User: The target is PhoH-like protein, possibly just one domain of it: MTQERIDLANKFVDLILPRLVTQHADAISTNLDGLRLMLNRTDDPRIRADLEASANKLEKFLQVDTQEALHKIMVEGFSKEFTVKELKELIHQEEMNIRVQAVASSMEAAIEKLLQ

The starting antibody Fv, numbered sequentially along each chain, is: VH: EVQLQESGPSLVKPSQTLSLTCSVTGDSVTDGSWSWIRKFPGNKLEYMGYIAFGGRSRYHPSLKSRISITRDTSKNQYYLQLNSVTTEDTATYYCARAQLDYWGQGTSVTVSS VL: DIVLTQSPATLSVTPGDSVSLSCRASQSISSMLHWYQQKSHESPRLLIKYASTLESGIPSRFSGSGSGTDFTLSINSVETEDFGMYFCQQSVGLLMTFGGGTKLEIK

Structure prediction before any mutation:
């Protein structure tokens, strides 16, 4: 496995990881809200401790340490599975996807203004 | 309880390298990710970067050519080097656990002739 | 780069007032928004994590709300110890950013 493949895999994962974190954060936030509601309904210290441990476990998925561990696993996977040429293509595709999303956001703003 | 303490010079001349140390107690520096943050005059905060538990460092793009964050696991310390400083690097420098839940006290650094 | 815009820049209140501080993100960050307090001569202190979860040891008069781009820190019945700077911070990427801060000062 060449250093070039590893470097390209790092670049690709750096591009996609923030989007993946955002995609999961809504589900985790909903579950945390549910745990908070259950905490409001009980004074039992044992139940409260279990609920807080569950909340801490969910929050851990969003922490920097977990994102770094995921980043490392993804880099190893992509650098093993894909060639230099394929990794460059994946990077190019993600960069173009980011550009498409920027245009879509501009179009949404323009459409909203037209419908005023 | 995790505790962090910054140490290093309070005065650095322009064009020199700023070197700071963060001493960590209550946790191993290899069991977490550790960051440097600075606060400019005017109360603006900048996240400079961090060193991950696996040893990889990540840096704010505006600093990438000048910054290095390293660690010494035997001393349970991690370090900031900022090269080619100017007066615009005058700030209070903080070390913090990367989740930003534990902070050091901060050390004031002035860059001046 | 995700820009966080805090408003107002300064908020003058009398102890006992209830207040709200705003943080707006330049793009959706889901609930990946955190609030910090920094009093004079102290280090920043984490108050609220993930938009609405109160950090352990923080008084219950602090609360957070919002998701997506608009976030609010609320202080119910401000106490004299609450005066200082308040910062929001996003953690969507591995390299975080801070808002410009709101100064909470005595009227």
């Amino acid at each position: 496995m060449t250093q070039e493949r590893i470097d390209l895999a790092n670049k690709f994962v750096d591009l996609i990881l923030p989007r993946l974190v955002t995609q999961h954060a809504d589900a985790i936030s909903t579950n945390l809200d549910g745990l908070r509601l259950m905490l409001n309904r009980t004074d039992d210290p044992r139940i409260r401790a279990d609920l807080e441990a569950s909340a801490n476990k969910l929050e851990k998925f969003l922490q920097v340490d977990t994102q770094e561990a995921l980043h490392k696993i993804m880099v190893e996977g992509f650098s093993k599975e894909f060639t230099v040429k394929e990794l460059k293509e994946l990077i190019h595709q993600e960069e173009m996807n980011i550009r498409v999303q920027a245009v879509a956001s501009s179009m949404e703003a323009a459409i909203e203004k037209l419908l005023q | 309880e995790v505790q962090l303490q910054e140490s290093g010079p309070s005065l650095v001349k322009p064009s020199q390298t700023l070197s700071l140390t963060c001493s960590v107690t209550g946790d191993s520096v290899t069991d977490g990710s550790w960051s440097w943050i600075r606060k400019f005059p005017g109360n603006k905060l900048e996240y400079m970067g961090y060193i991950a538990f696996g040893g990889r460092s990540r840096y704010h793009p505006s600093l990438k050519s000048r910054i290095s964050i390293t660690r010494d696991t035997s001393k349970n310390q991690y370090y900031l080097q900022l090269n080619s400083v100017t007066t615009e690097d005058t700030a209070t420098y903080y070390c913090a656990r990367a989740q930003l839940d534990y902070w050091g006290q901060g050390t004031s650094v002035t860059v001046s002739s | 780069d995700i820009v966080l815009t805090q408003s107002p820049a300064t908020l003058s209140v009398t102890p006992g007032d209830s207040v709200s501080l705003s943080c707006r993100a330049s793009q959706s960050i889901s609930s990946m928004l955190h609030w910090y307090q920094q009093k004079s001569h102290e280090s920043p202190r984490l108050l609220i994590k993930y938009a609405s979860t109160l950090e352990s040891g923080i008084p219950s008069r602090f609360s957070g709300s919002g998701s997506g781009t608009d976030f609010t820190l609320s202080i119910n019945s401000v106490e004299t110890e609450d005066f200082g700077m308040y910062f929001c911070q996003q953690s969507v990427g591995l390299l975080m950013t801070f808002g410009g801060g709101t100064k909470l000062e005595i009227k």

Reply: Every structure and effect on binding here is a computed prediction, not a measurement.

User: The first candidate changes heavy-chain Phe53 to Ile, and light-chain Ser52 and Thr53 to Ala. Phe53 lies against target Asp65, Glu68 and Ala69, Ser52 hydrogen-bonds to target Arg36, and Thr53 grazes target Arg36 and Glu59. What happens?

Reply: It scores level with the start, which remains the working design. Ile53 and Ala52 make no lasting contact, and Ala53 only brushes Arg36, so the lost contacts seem dispensable.

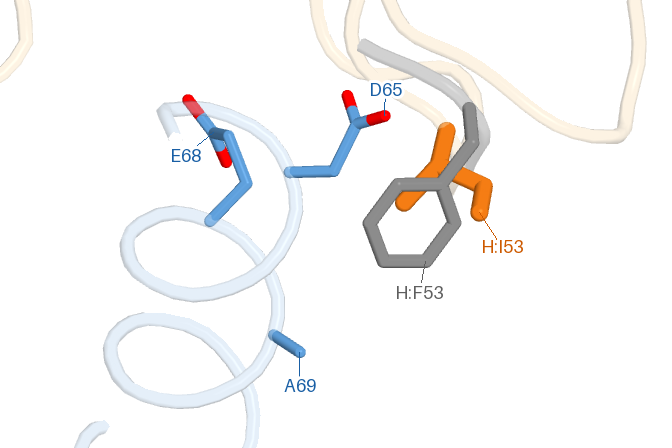
Heavy-chain Phe53 to Ile near target Asp65, Glu68 and Ala69, with the old side chain gray, the new one orange and target residues blue. These views use one predicted model apiece and draw its polar contacts as dashes; only those that persist from model to model count as bonds in the text.

User: How about heavy-chain Gln99 to Asn, with light-chain Val92 to Ser and Gly93 to Arg? Gln99 rests on target Gln63, while Val92 meets target Pro18 and Gly93 skims it.

Reply: The score holds steady, and nothing is kept. Asn99 adds packing and a backbone hydrogen bond with target Val64, but Ser92 and Arg93 only graze target Thr22. Gains and losses may cancel.

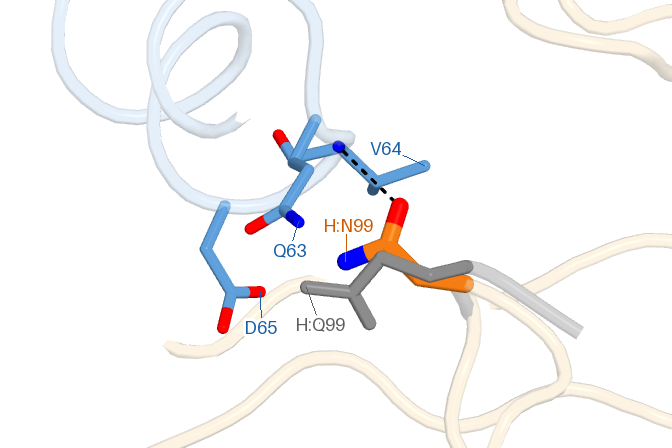
Heavy-chain Gln99 to Asn beside target Gln63, Val64 and Asp65.

User: And heavy-chain Ala52 to His with light-chain Ser30 to Lys? Ala52 sits against target Glu68, and Ser30 hydrogen-bonds to target Asp26.

Reply: This pair scores below the working design and is dropped. No reliable binding arrangement emerges. Either larger side chain might crowd a close contact, but their effects can't be separated.

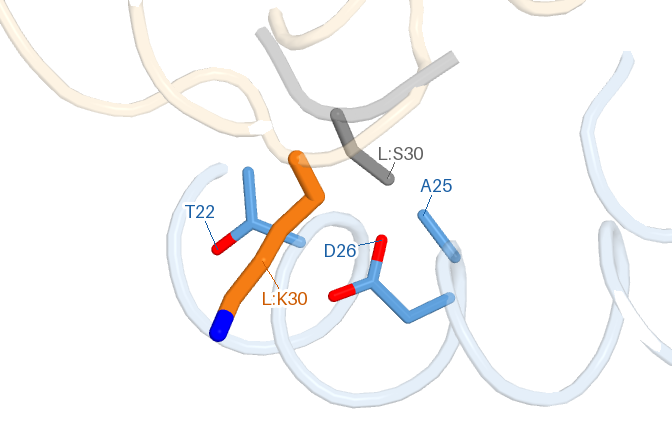
Light-chain Ser30 to Lys near target Thr22, Ala25 and Asp26.

User: What about light-chain Ser52 to Asn, Ser91 to Gly and Val92 to Pro? The old residues bond to target Arg36, brush Gln67 and contact Pro18, respectively.

Reply: They score on a par with the working design, which stands. Asn52 hydrogen-bonds to target Asp33, Pro92 meets target Leu62, and Gly91 has no stable partner. This looks like an even exchange of contacts.

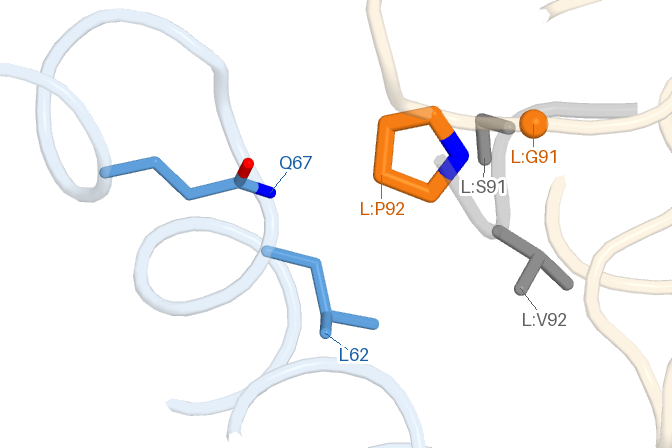
Light-chain Val92 to Pro and Ser91 to Gly near target Leu62 and Gln67, with the old binder overlaid on the new pose.

User: Light-chain Leu94 lies against target Leu17 and Gln67. What does Leu94 to Met do?

Reply: The score barely moves, so Leu stays. Met keeps both contacts and reaches target Glu68, apparently doing much the same hydrophobic job.

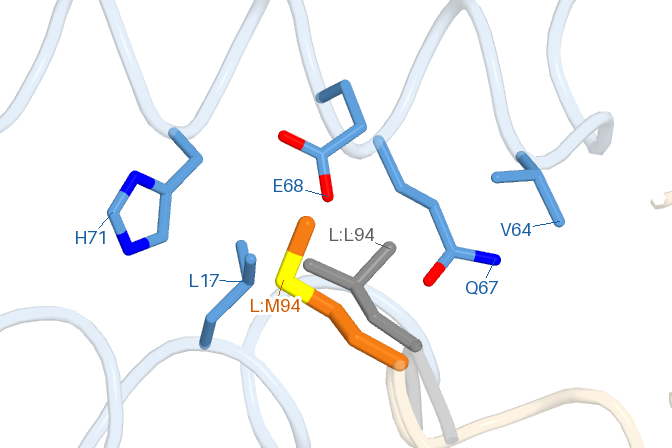
Light-chain Leu94 to Met among target Leu17, Val64, Gln67, Glu68 and His71.

User: Heavy-chain Arg58 forms salt bridges with target Asp14 and Glu68 and hydrogen-bonds to His71. What of Arg58 to His?

Reply: It ties with the working design, and Arg stays. His packs against Glu68 and hydrogen-bonds to it, while light-chain Met96 gains contact with target Val64. The salt bridges appear replaceable, perhaps because water weakens exposed charge pairs.

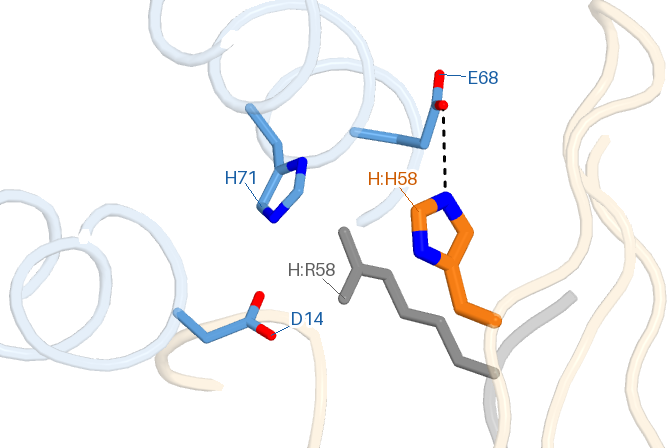
Heavy-chain Arg58 to His near target Asp14, Glu68 and His71.

User: Next comes heavy-chain Tyr50 to Phe with light-chain Met32 to Lys. Tyr50 touches target Val64 and hydrogen-bonds to Glu68; Met32 nestles against target Val21, Ala25 and Leu62.

Reply: The candidate scores far below the working design and is discarded. Its placement is too uncertain to read contacts from. Phe lacks the hydroxyl that bonded to Glu68, and Lys brings charge to a hydrophobic patch; either could contribute.

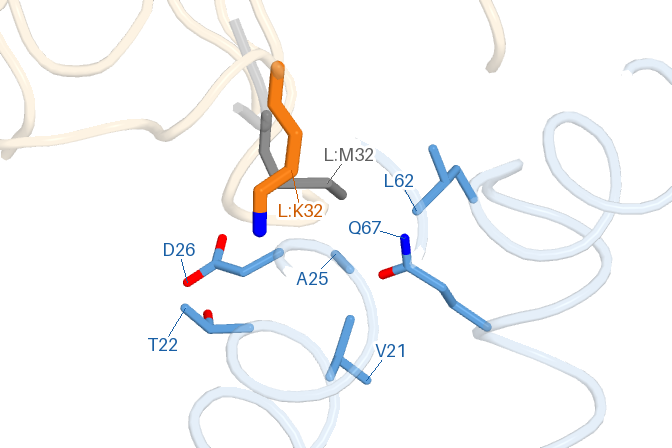
Light-chain Met32 to Lys near target Val21, Ala25, Asp26 and Leu62.

User: What about light-chain Val92 to Leu alone, at the contact with target Pro18?

Reply: It scores neither above nor below the working design, so Val remains. Leu leaves Pro18 and only skims target Thr22 and Ala25, so its extra bulk seems to find no pocket.

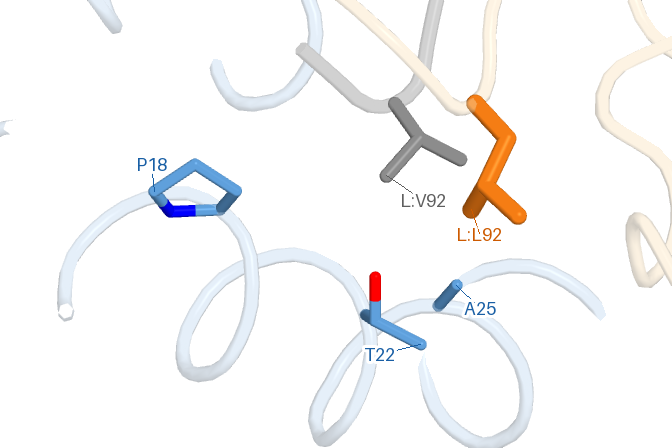
Light-chain Val92 to Leu near target Pro18, Thr22 and Ala25.

User: And light-chain Val92 to Ala, at that same Pro18 contact?

Reply: Ala scores above Val, and this becomes the working design. It hardly touches target Pro18 and Thr22, but light-chain Ser30 and Ser31 gain hydrogen bonds involving the backbone, with target Thr22 and Asp26 respectively. Their CDR-L1 loop may settle better, though heavy-chain bonds are lost and the contacts don't fully explain the gain.

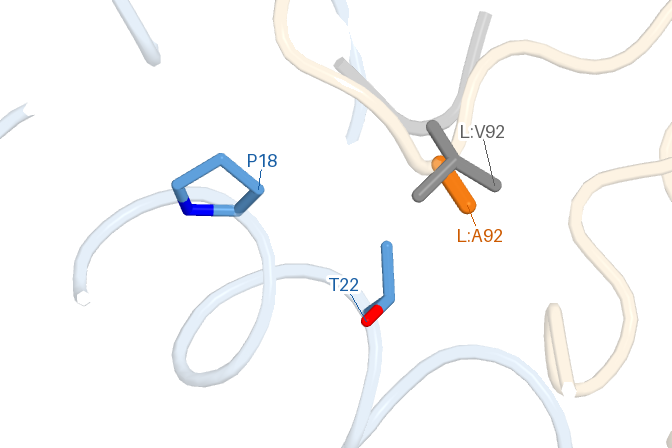
Light-chain Val92 to Ala beside target Pro18 and Thr22.

User: Now take heavy-chain Gly32 to Lys and Gly54 to Tyr, with light-chain Ala92 to Arg. Gly32 grazes target Asp65, Gly54 has no steady partner, and Ala92 brushes target Pro18 and Thr22.

Reply: Together they score above the working design, and all three carry forward. The binder shifts on the target. Tyr54, in CDR-H2, hydrogen-bonds to target Glu68 and packs against it and Lys72. Arg92 forms a salt bridge with target Asp26, while Lys32 only grazes Asp65. The ring and the charge pair plausibly help, but neither is tested alone.

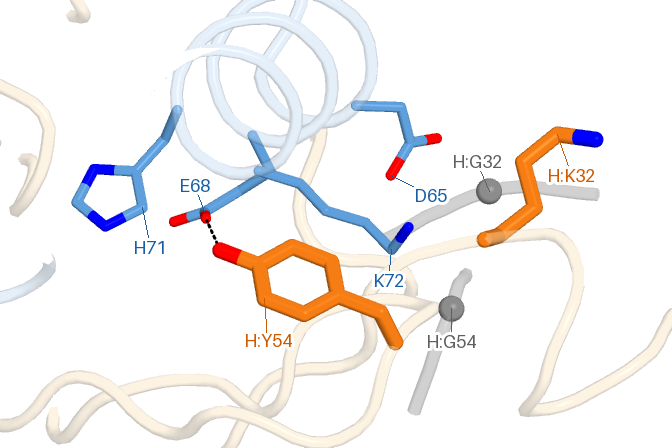
Heavy-chain Gly54 to Tyr and Gly32 to Lys near target Asp65, Glu68, His71 and Lys72.

User: What about heavy-chain Tyr50 to Met and Phe53 to Arg? Tyr50 still touches target Val64 and bonds to Glu68; Phe53 covers target Glu68 and Ala69.

Reply: The score falls below the working design's, so both are dropped. Met50 keeps the packing without the hydrogen bond, Arg53 lies against target Asp65, and heavy-chain Tyr54 loses its own bond to Glu68. Both candidates lacking the Tyr50 hydroxyl score lower, which suggests it matters, though each carries a second mutation.

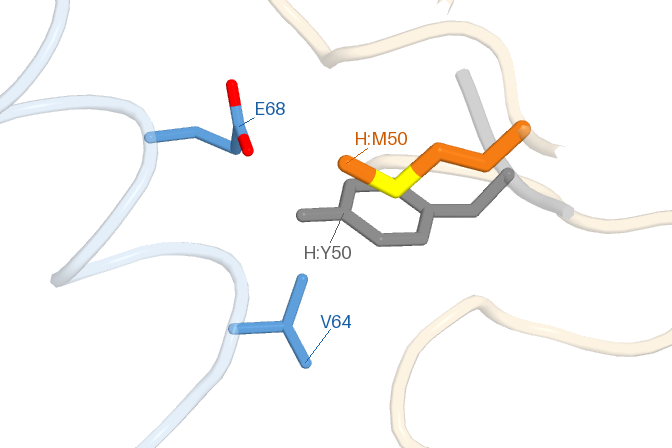
Heavy-chain Tyr50 to Met beside target Val64 and Glu68.

User: How do heavy-chain Gln99 to Asp and light-chain Met32 to Arg fare? Gln99 contacts target Gln63 and bonds to the Val64 backbone; Met32 rests on target Ala25 and Leu62.

Reply: They score about even, and neither is adopted. Arg32 keeps the packing, adding a salt bridge to target Asp26 and a hydrogen bond to Ser29, so positive charge can fit here. Asp99 retains its contacts but sits near target Asp65, where repulsion may offset any gain.

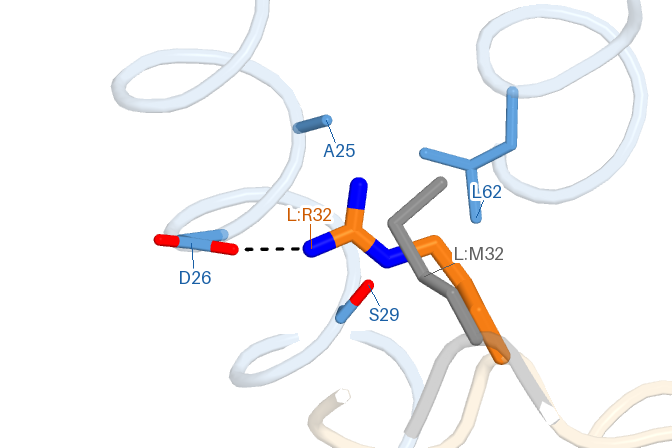
Light-chain Met32 to Arg among target Ala25, Asp26, Ser29 and Leu62.

User: And light-chain Thr53 to Trp with Met96 to Trp? Thr53 now hydrogen-bonds to target Arg36, and Met96 lightly touches target Val64.

Reply: This candidate scores above the working design and replaces it. Trp53, in CDR-L2, spreads over target Leu32, Leu35, Arg36, Leu39 and Ala55, while Trp96, in CDR-L3, presses against Val64. Burying hydrophobic surface under large rings probably helps, though the credit can't be divided.

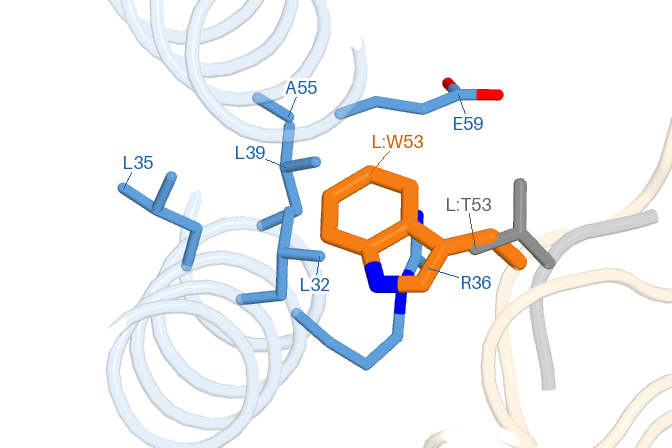
Light-chain Thr53 to Trp near target Leu32, Leu35, Arg36, Leu39 and Ala55.

User: What about heavy-chain Tyr54 to Ser with light-chain Arg92 to Ala? Tyr54 engages target Glu68 and Lys72; Arg92 touches target Thr22 and pairs with Asp26.

Reply: It scores far below the working design, which keeps Tyr and Arg. Ser54 merely grazes Glu68, and Ala92 Thr22. Ring packing, a hydrogen bond and a salt bridge vanish together, suggesting that at least one of these long side chains is important.

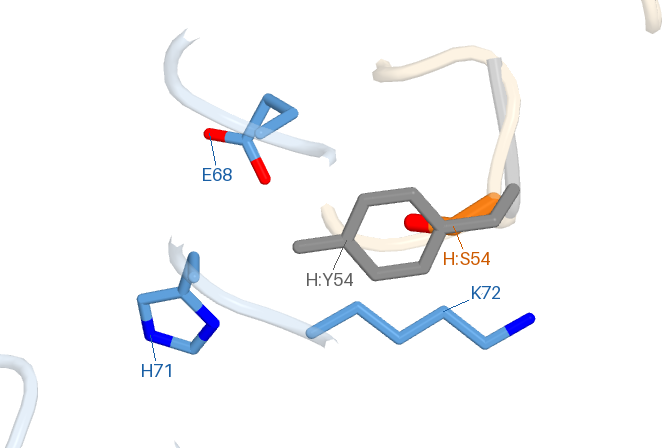
Heavy-chain Tyr54 to Ser near target Glu68, His71 and Lys72.

User: Consider heavy-chain Phe53 to Met and Arg58 to Gln, with light-chain Ser52 to Met. Phe53 covers target Asp65, Glu68 and Ala69, Arg58 bonds to target Asp14, Glu68 and His71, and Ser52 rests on target Arg36.

Reply: The score is essentially unchanged, and so is the working design. Heavy-chain Met53 keeps only Asp65, Gln58 brushes Glu68, and light-chain Met52 meets target Asp33 and Arg36. Heavy-chain Arg56 gains a salt bridge to Glu68, possibly compensating for Arg58.

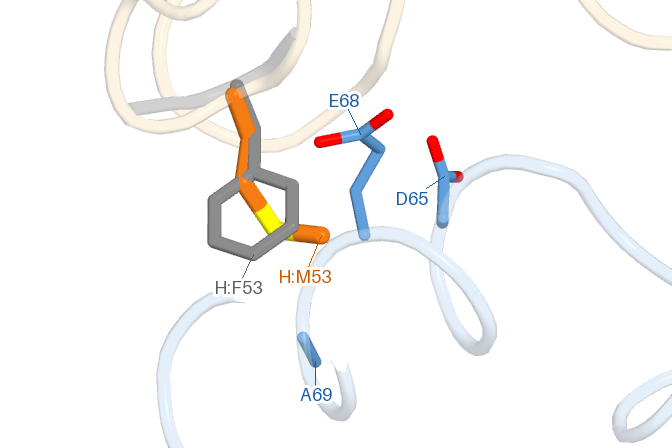
Heavy-chain Phe53 to Met beside target Asp65, Glu68 and Ala69.

User: Light-chain Tyr50 lies against target Leu32, Glu59 and Leu62. What does Tyr50 to Asn do?

Reply: Asn scores level with Tyr and isn't kept. It retains only the Leu32 contact, and the contacts don't explain why that costs so little.

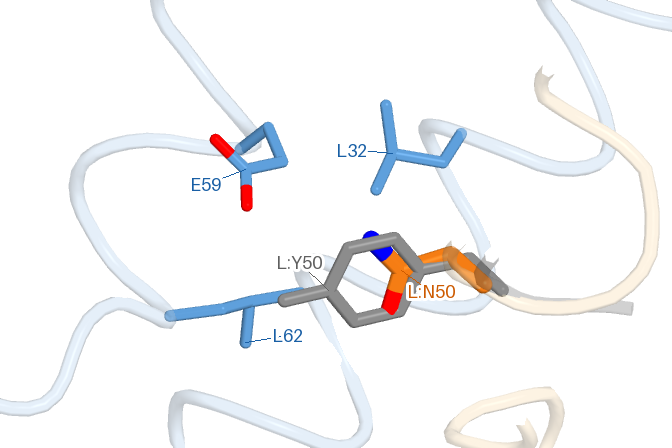
Light-chain Tyr50 to Asn near target Leu32, Glu59 and Leu62.

User: How do heavy-chain Gln99 to Asp and light-chain Met32 to Arg fare with both tryptophans present? Gln99 touches target Gln63 and Val64; Met32 touches target Ala25 and Leu62.

Reply: They tie again and are left out. Asp99 preserves the packing and the bond to the Val64 backbone, but Arg32 touches only Ala25. Its earlier salt bridge thus seems to depend on the surroundings.

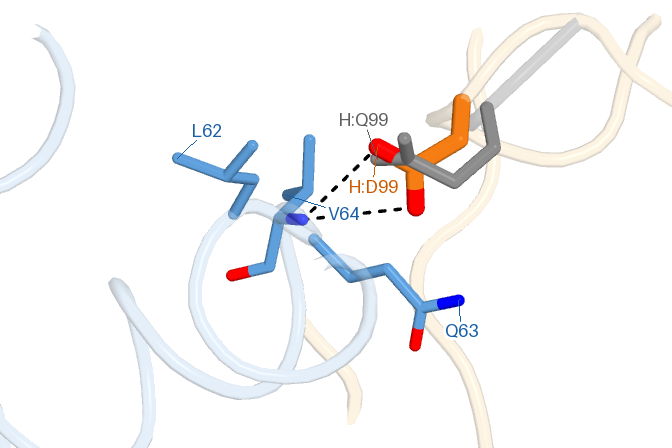
Heavy-chain Gln99 to Asp beside target Leu62, Gln63 and Val64.

User: And light-chain Leu94 to Ile, where Leu now rests on target Pro18?

Reply: The two score alike, so Leu stays. Ile makes the same contact, suggesting that the exact hydrophobic shape matters little.

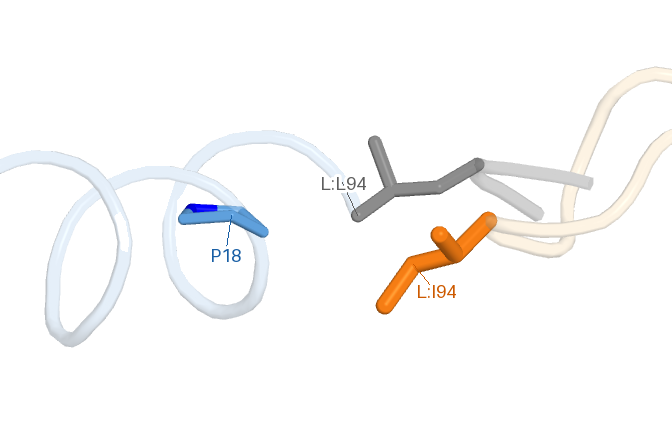
Light-chain Leu94 to Ile beside target Pro18.

User: Which design is best overall?

Reply: The working design with heavy-chain Lys32 and Tyr54 and light-chain Trp53, Arg92 and Trp96 scores far above the start, with a confidently predicted interface: VH: EVQLQESGPSLVKPSQTLSLTCSVTGDSVTDKSWSWIRKFPGNKLEYMGYIAFYGRSRYHPSLKSRISITRDTSKNQYYLQLNSVTTEDTATYYCARAQLDYWGQGTSVTVSS VL: DIVLTQSPATLSVTPGDSVSLSCRASQSISSMLHWYQQKSHESPRLLIKYASWLESGIPSRFSGSGSGTDFTLSINSVETEDFGMYFCQQSRGLLWTFGGGTKLEIK

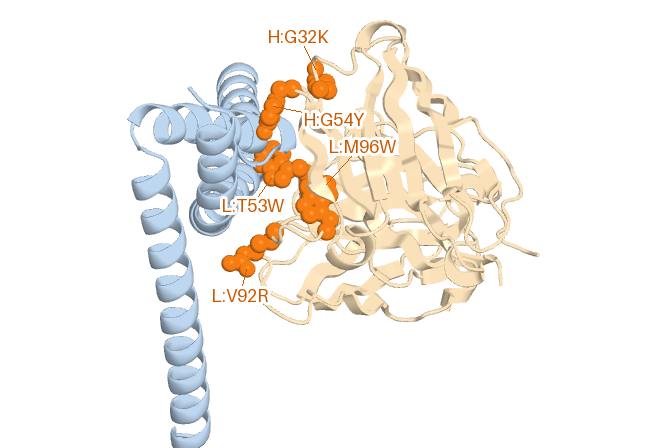
The final complex, with the target pale blue, the binder pale orange and side chains that differ from the start as orange spheres.

User: What does this target want from a binder?

Reply: The predictions favor large aromatic side chains on its hydrophobic helix surfaces: light-chain Trp53 over target Leu32, Leu35 and Leu39, and light-chain Trp96 on target Val64. They also favor hydrogen bonds to the target's acidic residues, with heavy-chain Tyr50 and Tyr54 at Glu68, heavy-chain Ser33 at Asp65, and light-chain Arg92 forming a salt bridge to Asp26. Most of this support comes from combined mutations, and Ser33 is never varied.

Heavy-chain positions 58 and 99 and light-chain positions 50, 52 and 94 tolerate the substitutions tried. The predictions argue against removing the heavy-chain Tyr50 hydroxyl, enlarging heavy-chain Ala52 and light-chain Ser30 together, or shortening both heavy-chain Tyr54 and light-chain Arg92.